How can one binder satisfy a site that mixes charged, polar and oily groups? On this Tubby C-terminal domain-containing protein from Acereae, acidic side chains and loop backbone need polar partners, while nearby aliphatic and aromatic residues favor shelter from water. The binder is a nanobody. Every structure and outcome here is a prediction, with no binding measurements behind it.

Target: MENPVWDDGIPMISVVGDNFCVPYGLEMVVKKKIHGFKKVHYDVYDTSGNLLLQVDGNVWKLQKKRVMRDPSGLPLLTMRCKSFKWKKEWTVSPGESPEENVLFKVEESNPLRLKTRLDVFLEDKKSDKKNHSDFHVNGRFNSLSFKVYRGKSAIAQVNHHYSWGSFCKGKENFRVKVHPEVDYSFIMALLVILDEVDN

Starting nanobody: QVQLVESGGGLVQPGGSLRLSCVDSRSLSDALRMNWYRQAPGKERELVAALIVGFPTYYADSVKGRFTISRDNAKNTVYLQMRDLKPEDTAVYYCNLAYRGSYRDGPWGQGTQVTVSS

Predicted structure:
């Protein structure tokens, strides 16, 4: 078992779609680029070099919007930031649909909780009753210390073994291990949001 | 509107073969992941095989080498070829397909019963 700490009991986590779940798990190779005028771009590959996802957006002129696309250019998700009282809240909607068709929301965690950075709330079905998140993200993007959790189970994390040996060290070129049957487009959306929150 | 129909199940002796078929009203050219699951009485539904565009084909360890998933886009059909069947393969088999641009994966069909017994 080459993966460090996978909980075998995790069911399929299909937030965007089953086609983004890989039964044997996945390692994403993430390459971040910043273009002039504060445009941000991410390319995401598998370890064989096949393009999996692309994310584009502007840092500040446009409502802090990010659009994720598949390799054919089809929009998969739109991530939009809005201020909610004293917190930033991100809404993630399918394709380029209006904000009212939200799949999930992401909030910055209480600043007094030093380790947890993001709380994630699915809009799918009826659990508005609880005050705890469906998922959370610990650690920071800039130090490549992040892990994504469902409860106590890590479902994605940085692969430090390769990140230390990569051509461009740090936040511009790194690898993320994704648990078997976990939606990698969902994980990548959380990483894009974490990057925005840390910067 | 959406009709996903599994067929090809039946009663077979140990060591026998069956080929399951899955037909959906939607075009397979837009399908990105094609799955066969099974559910034995009293057990949870388990993934048996998955044909995932751009990734290696998946087989559960219990069926690897005996089952083959395939598709025929012209017939709009996904197949599960089962060989060397064992009593442990007895279950209801379900097909499930994920399509490009879909955000809620399609409904489950009724399934097709496979029974392996002497």
């Amino acid at each position: 078992m080459e993966n460090p700490v996978w909980d075998d009991g995790i069911p399929m986590i299909s937030v965007v779609g089953d086609n983004f779940c890989v039964p044997y798990g996945l390692e994403m190779v993430v390459k971040k680029k910043i273009h002039g005028f504060k445009k941000v771009h991410y390319d995401v590959y598998d370890t064989s070099g096949n393009l999996l996802l692309q994310v584009d957006g502007n840092v500040w002129k446009l409502q802090k919007k990010r659009v994720m696309r598949d390799p054919s250019g089809l929009p998969l998700l739109t991530m939009r930031c809005k201020s909610f009282k004293w917190k930033k809240e991100w809404t993630v909607s399918p394709g380029e649909s209006p904000e009212e068709n939200v799949l999930f929301k992401v909030e910055e965690s209480n600043p007094l909780r030093l380790k947890t950075r993001l709380d994630v709330f699915l809009e799918d079905k009826k659990s508005d009753k609880k005050n705890h998140s469906d998922f959370h993200v610990n650690g920071r993007f800039n130090s490549l210390s992040f892990k994504v959790y469902r409860g106590k189970s890590a479902i994605a994390q940085v692969n430090h073994h390769y990140s230390w040996g990569s051509f461009c060290k740090g936040k511009e070129n790194f690898r993320v291990k994704v648990h078997p049957e976990v939606d990698y487009s969902f994980i990548m959306a959380l990483l894009v949001i974490l990057d925005e929150v840390d910067n | 509107q959406v009709q996903l129909v599994e067929s090809g199940g039946g009663l077979v002796q140990p060591g026998g073969s069956l080929r399951l078929s899955c037909v959906d009203s939607r075009s397979l050219s837009d399908a990105l992941r094609m799955n066969w699951y099974r559910q034995a009485p009293g057990k949870e539904r388990e993934l048996v095989a998955a044909l995932i565009v751009g990734f290696p084909t998946y087989y559960a360890d219990s069926v690897k080498g005996r089952f083959t998933i395939s598709r025929d886009n012209a017939k709009n059909t996904v197949y599960l070829q089962m060989r060397d069947l064992k009593p442990e393969d007895t279950a209801v088999y379900y097909c499930n397909l994920a399509y490009r641009g879909s955000y809620r994966d399609g409904p489950w069909g009724q399934g097709t019963q496979v029974t392996v017994s002497s």

Numbering runs sequentially along each chain, not by an antibody scheme. Mutations are always in the binder, and each candidate is made from and compared with the incumbent, the best design so far.

Problem: What follows from A to S at position 98 and S to G at position 102, both in CDR3?

Solution: The candidate scores above the starting design and becomes the incumbent. A98 only rests against target D18, whereas serine's hydroxyl hydrogen-bonds to it. Position 102 trades a faint touch on target V16 for a backbone-to-backbone hydrogen bond with D18. Either bond may help, though the pose also shifts and binder R33 loses some contacts.

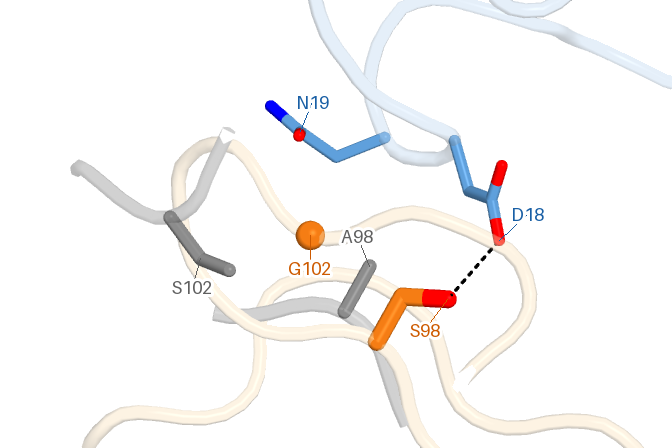
A98S and S102G beside target D18 and N19, with old side chains gray, new ones orange and target residues blue. Each close-up shows one of several predicted models, with close polar atoms joined by dashes; the text follows the consensus of the predictions, so the two can differ.

Problem: How do Y to L at position 58 (CDR2) and D to R at position 105 (CDR3) fare?

Solution: They score far below the incumbent, with no dependable pose. Y58 had lain against target P23 and Y24, while D105 had no stable partner. Losing an aromatic face suited to those rings is a plausible cause, but the charge reversal may contribute.

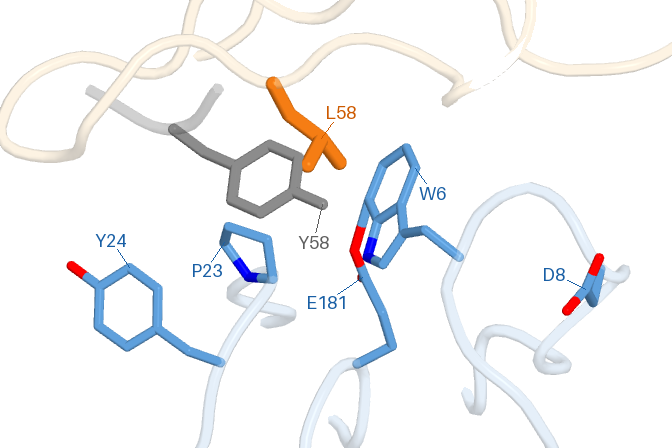
Y58L with target W6, D8, P23, Y24 and E181.

Problem: What comes of T to P at position 57 (CDR2) and G to N at position 106 (CDR3)?

Solution: This pair scores above the incumbent and is kept. Position 57 has no lasting target contact either way, and N106 only adds a brush with target D18. Elsewhere, binder R33 and I52 gain packing on target D18 and N19, while P56 and Y103 lose contacts. Both mutations restrict backbone freedom, which might help, but the contacts offer no clear explanation.

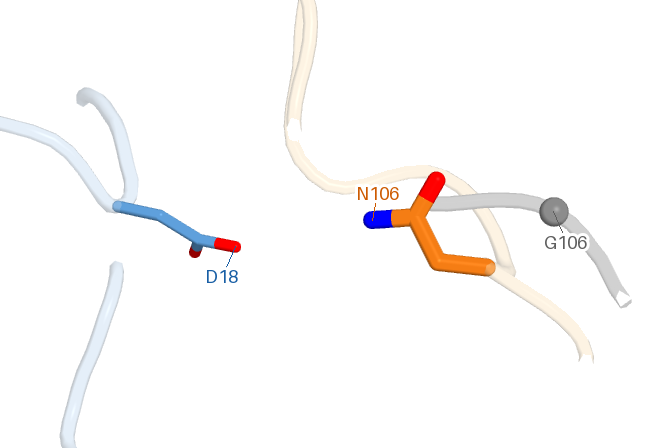
G106N near target D18.

Problem: What happens with R to K at position 33 (CDR1) and F to L at position 55 (CDR2)?

Solution: The result scores far below the incumbent. Lysine keeps the salt bridge to target E181 and the hydrogen bond to the C21 backbone, but loses arginine's packing on D18. F55 had nestled against target V22, L52 and Y184; leucine only skims the area, and the pose shifts. Preserving charge and oiliness seems insufficient without the shape.

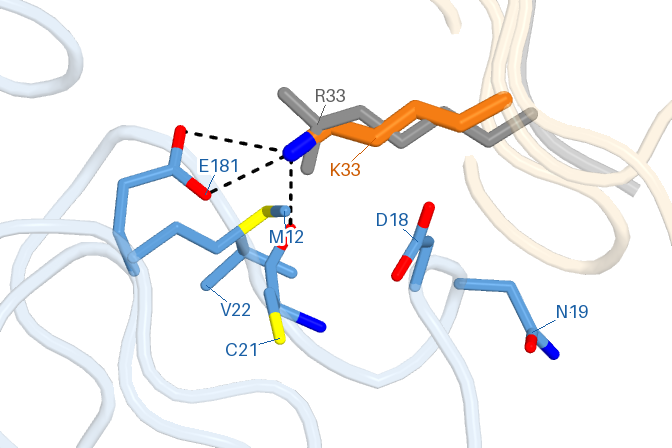
R33K with target M12, D18, N19, C21, V22 and E181.

Problem: Within CDR3, what is the effect of S to I at position 98 and Y to R at position 103?

Solution: The candidate scores below the incumbent. Isoleucine contacts target D18 and N19 but cannot make serine's hydrogen bond. Binder Y103 had leaned on target L103, whereas arginine merely grazes S14 and D18. Either loss could outweigh the contacts gained around target P23 and Y24.

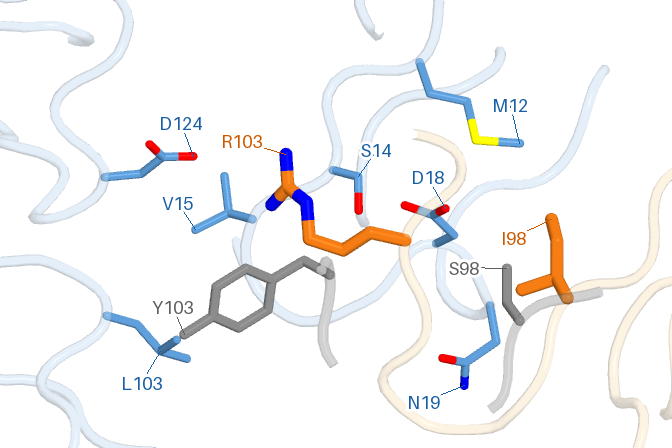
Y103R and S98I with target M12, S14, V15, D18, N19, L103 and D124.

Problem: Where do L to F at position 32 (CDR1) and F to S at position 55 leave the design?

Solution: It scores far below the incumbent and adopts a different pose. Position 32 leaves target N19 for V16, P94 and L103, and S55 hydrogen-bonds to the backbone of target E96. Serine is probably too small and polar for the patch F55 covered, though the bulkier F32 may also drive the move.

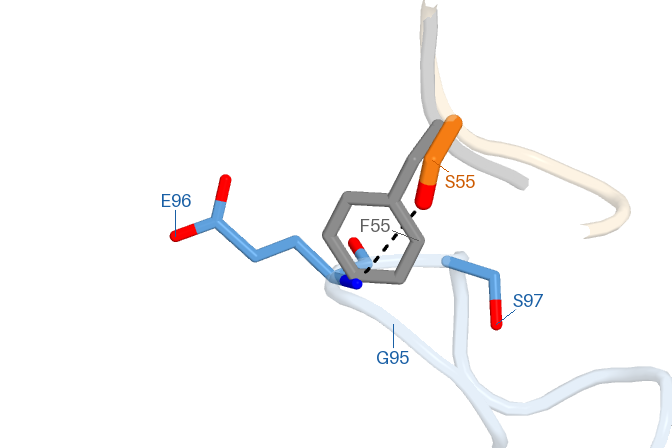
F55S near target G95, E96 and S97, with the old binder laid onto the new pose.

Problem: What do L to I at position 28 (CDR1) and G to R at position 102 do?

Solution: Together they score above the incumbent and are carried forward. Neither residue at 28 holds a target contact. G102 has no stable contact by this stage, while arginine reaches lightly to target S14, V15, V16 and L103 in a shifted pose. That reach may help, but such faint contacts explain little.

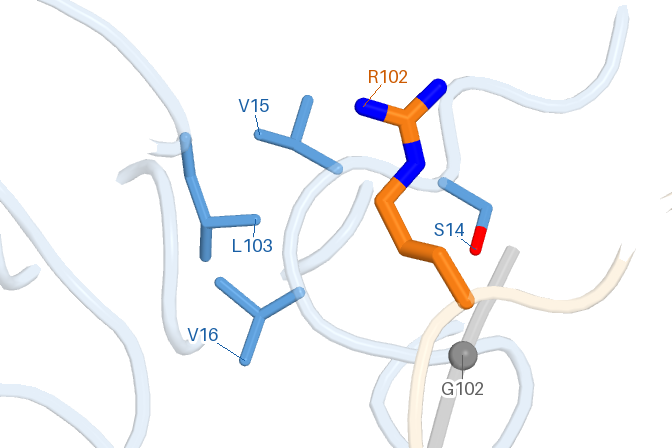
G102R beside target S14, V15, V16 and L103.

Problem: How does CDR1 respond to D to S at position 30 and L to A at position 32?

Solution: The candidate scores below the incumbent. Position 30 lacks a regular partner before and after, and alanine still meets target N19. It may cover less surface than leucine, but the contacts do not settle the cause.

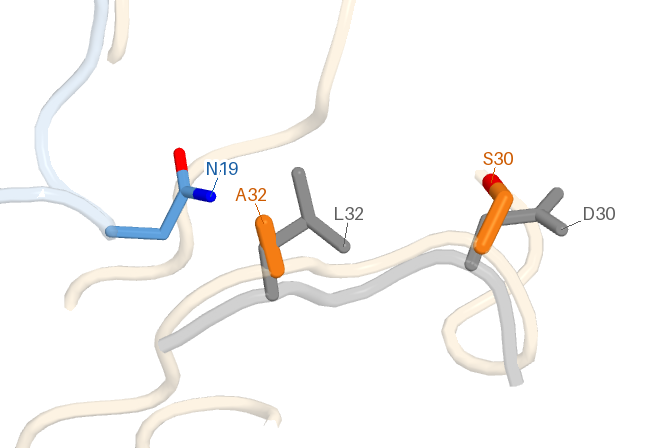
L32A and D30S with target N19.

Problem: What results from L to K at position 32 and R to K at position 102?

Solution: These lysines score below the incumbent. K32 stays against target N19, and K102 settles on S14 in place of arginine's wider, lighter touch. The pose shifts, bringing binder framework residues Y37 and R45 onto target W6, so new contacts need not mean a better design.

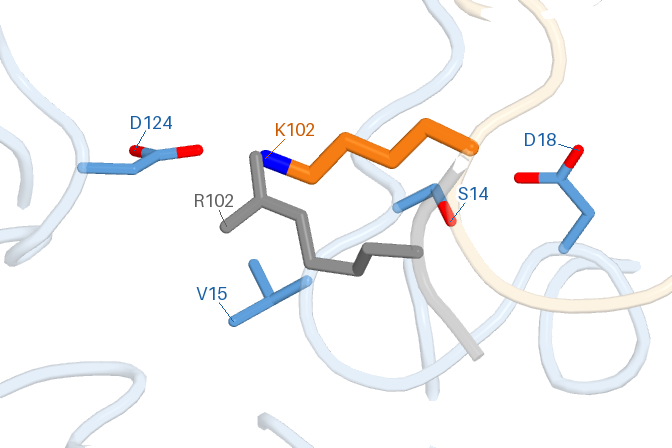
R102K with target S14, V15, D18 and D124, the old binder laid onto the new pose.

Problem: What if F to K at position 55 accompanies R to K at position 102?

Solution: The combination scores far below the incumbent. In a shifted pose, K55 retains target V22 and Y184, even hydrogen-bonding to the latter, but loses L52. K102 has no lasting contact. A charged tip likely suits the oily patch poorly.

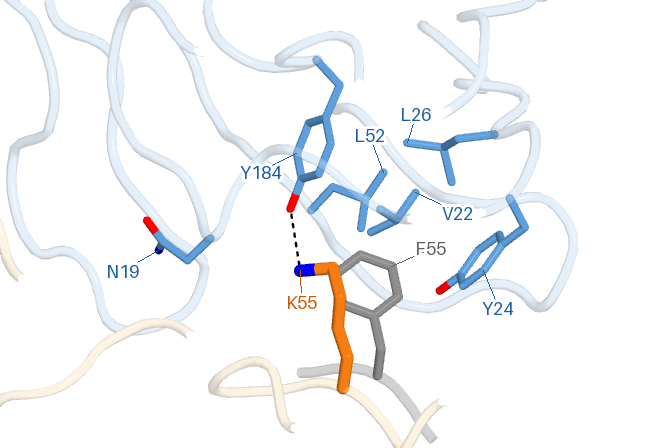
F55K with target N19, V22, Y24, L26, L52 and Y184.

Problem: How do R to Y at position 33 and F to I at position 55 compare with the incumbent?

Solution: They score far below it, and no reliable pose emerges. Tyrosine cannot reproduce arginine's salt bridge with target E181, and isoleucine lacks the flat ring that met V22, L52 and Y184. Either could be responsible.

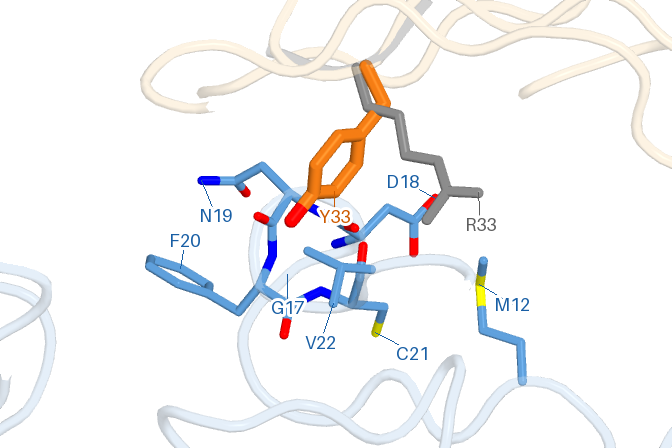
R33Y with target M12 and G17 through V22, the variant laid onto the earlier design's pose.

Problem: What follows from F to W at position 55 and Y to N at position 59, both in CDR2?

Solution: The candidate scores below the incumbent, despite richer contacts. Tryptophan keeps phenylalanine's partners, adds target L26 and hydrogen-bonds to Y184, while the pose shifts. Position 59 has no stable contact in either form. The larger ring may disturb the fit, or Y59 may support the nanobody itself.

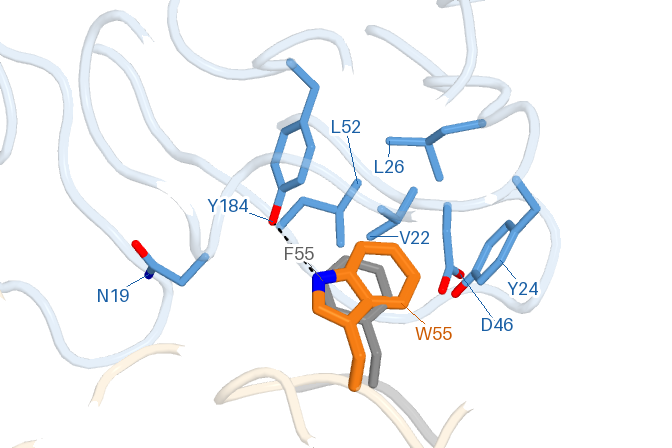
F55W with target N19, V22, Y24, L26, D46, L52 and Y184.

Problem: What comes of L to A at position 32 with R to S at position 102?

Solution: This design scores below the incumbent. A32 still touches target N19, but the short serine loses arginine's light contacts around V16, and the pose shifts. Reduced reach at either position could matter.

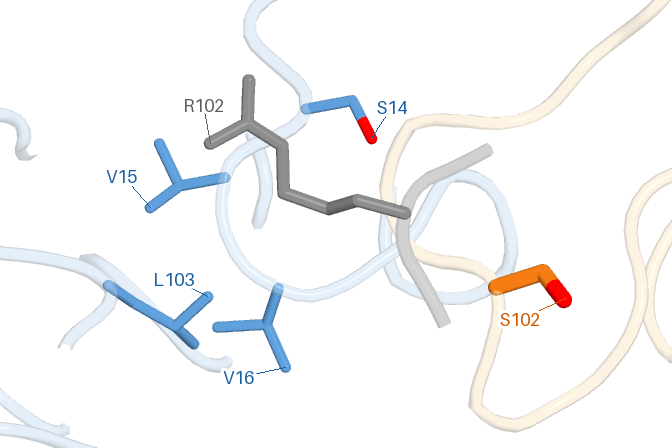
R102S with target S14, V15, V16 and L103.

Problem: How do L to P at position 32 and R to L at position 102 fare?

Solution: The pair scores below the incumbent. Proline keeps the contact with target N19 but may constrain CDR1 unfavorably. L102 finds no lasting partner, so oiliness alone does not seem to replace arginine's reach toward target V15, V16 and L103.

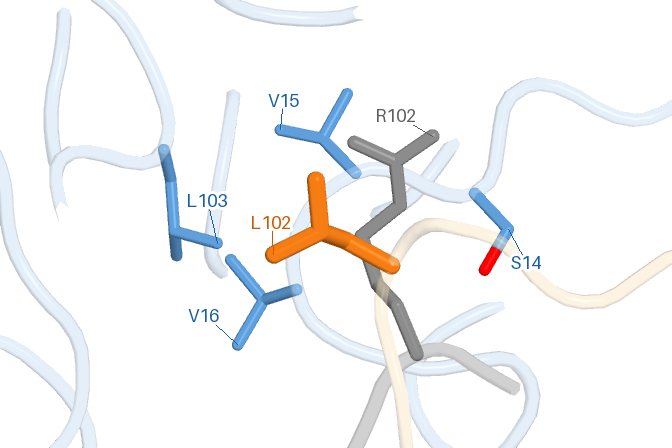
R102L with target S14, V15, V16 and L103.

Problem: What happens with L to T at position 32 and I to Q at position 52 (CDR2)?

Solution: The candidate scores far below the incumbent and has no trustworthy pose. Both original side chains had rested on target N19, and I52 also on V22. Making both polar plausibly removes snug nonpolar packing, though their effects cannot be separated.

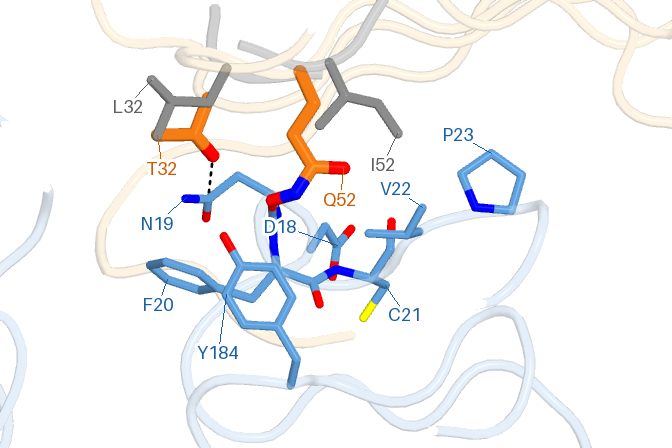
I52Q and L32T with target D18 through P23 and Y184.

The best design overall carries I28, P57, S98, R102 and N106. It scores far above the start, with a confidently predicted interface.

Final nanobody: QVQLVESGGGLVQPGGSLRLSCVDSRSISDALRMNWYRQAPGKERELVAALIVGFPPYYADSVKGRFTISRDNAKNTVYLQMRDLKPEDTAVYYCNLSYRGRYRDNPWGQGTQVTVSS

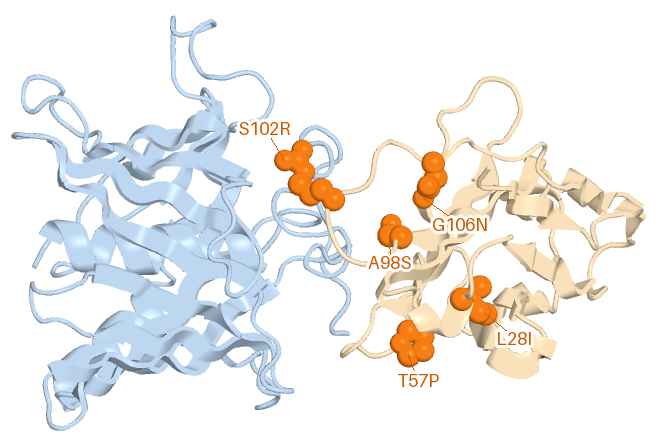
The final complex, target pale blue and binder pale orange, with side chains that differ from the start as orange spheres.

What does this target want? Since mutations come in pairs, individual preferences remain inferences. The predictions favor phenylalanine at binder 55 against target V22, L52 and Y184, and arginine at 33 to engage target D18, the C21 backbone and E181. They favor a small hydrogen-bond donor at 98 for target D18, and aliphatic L32 and I52 against target N19, with I52 also covering V22. Binder Y58 supplies a ring for target P23 and Y24, and framework L47 also meets P23. Arginine is preferred at 102, although it is not a firm contact. The predictions discourage giving up the ring at 55 or 58, replacing R33, or making 32 and 52 polar together, and extra contacts are no guarantee of improvement when the pose moves.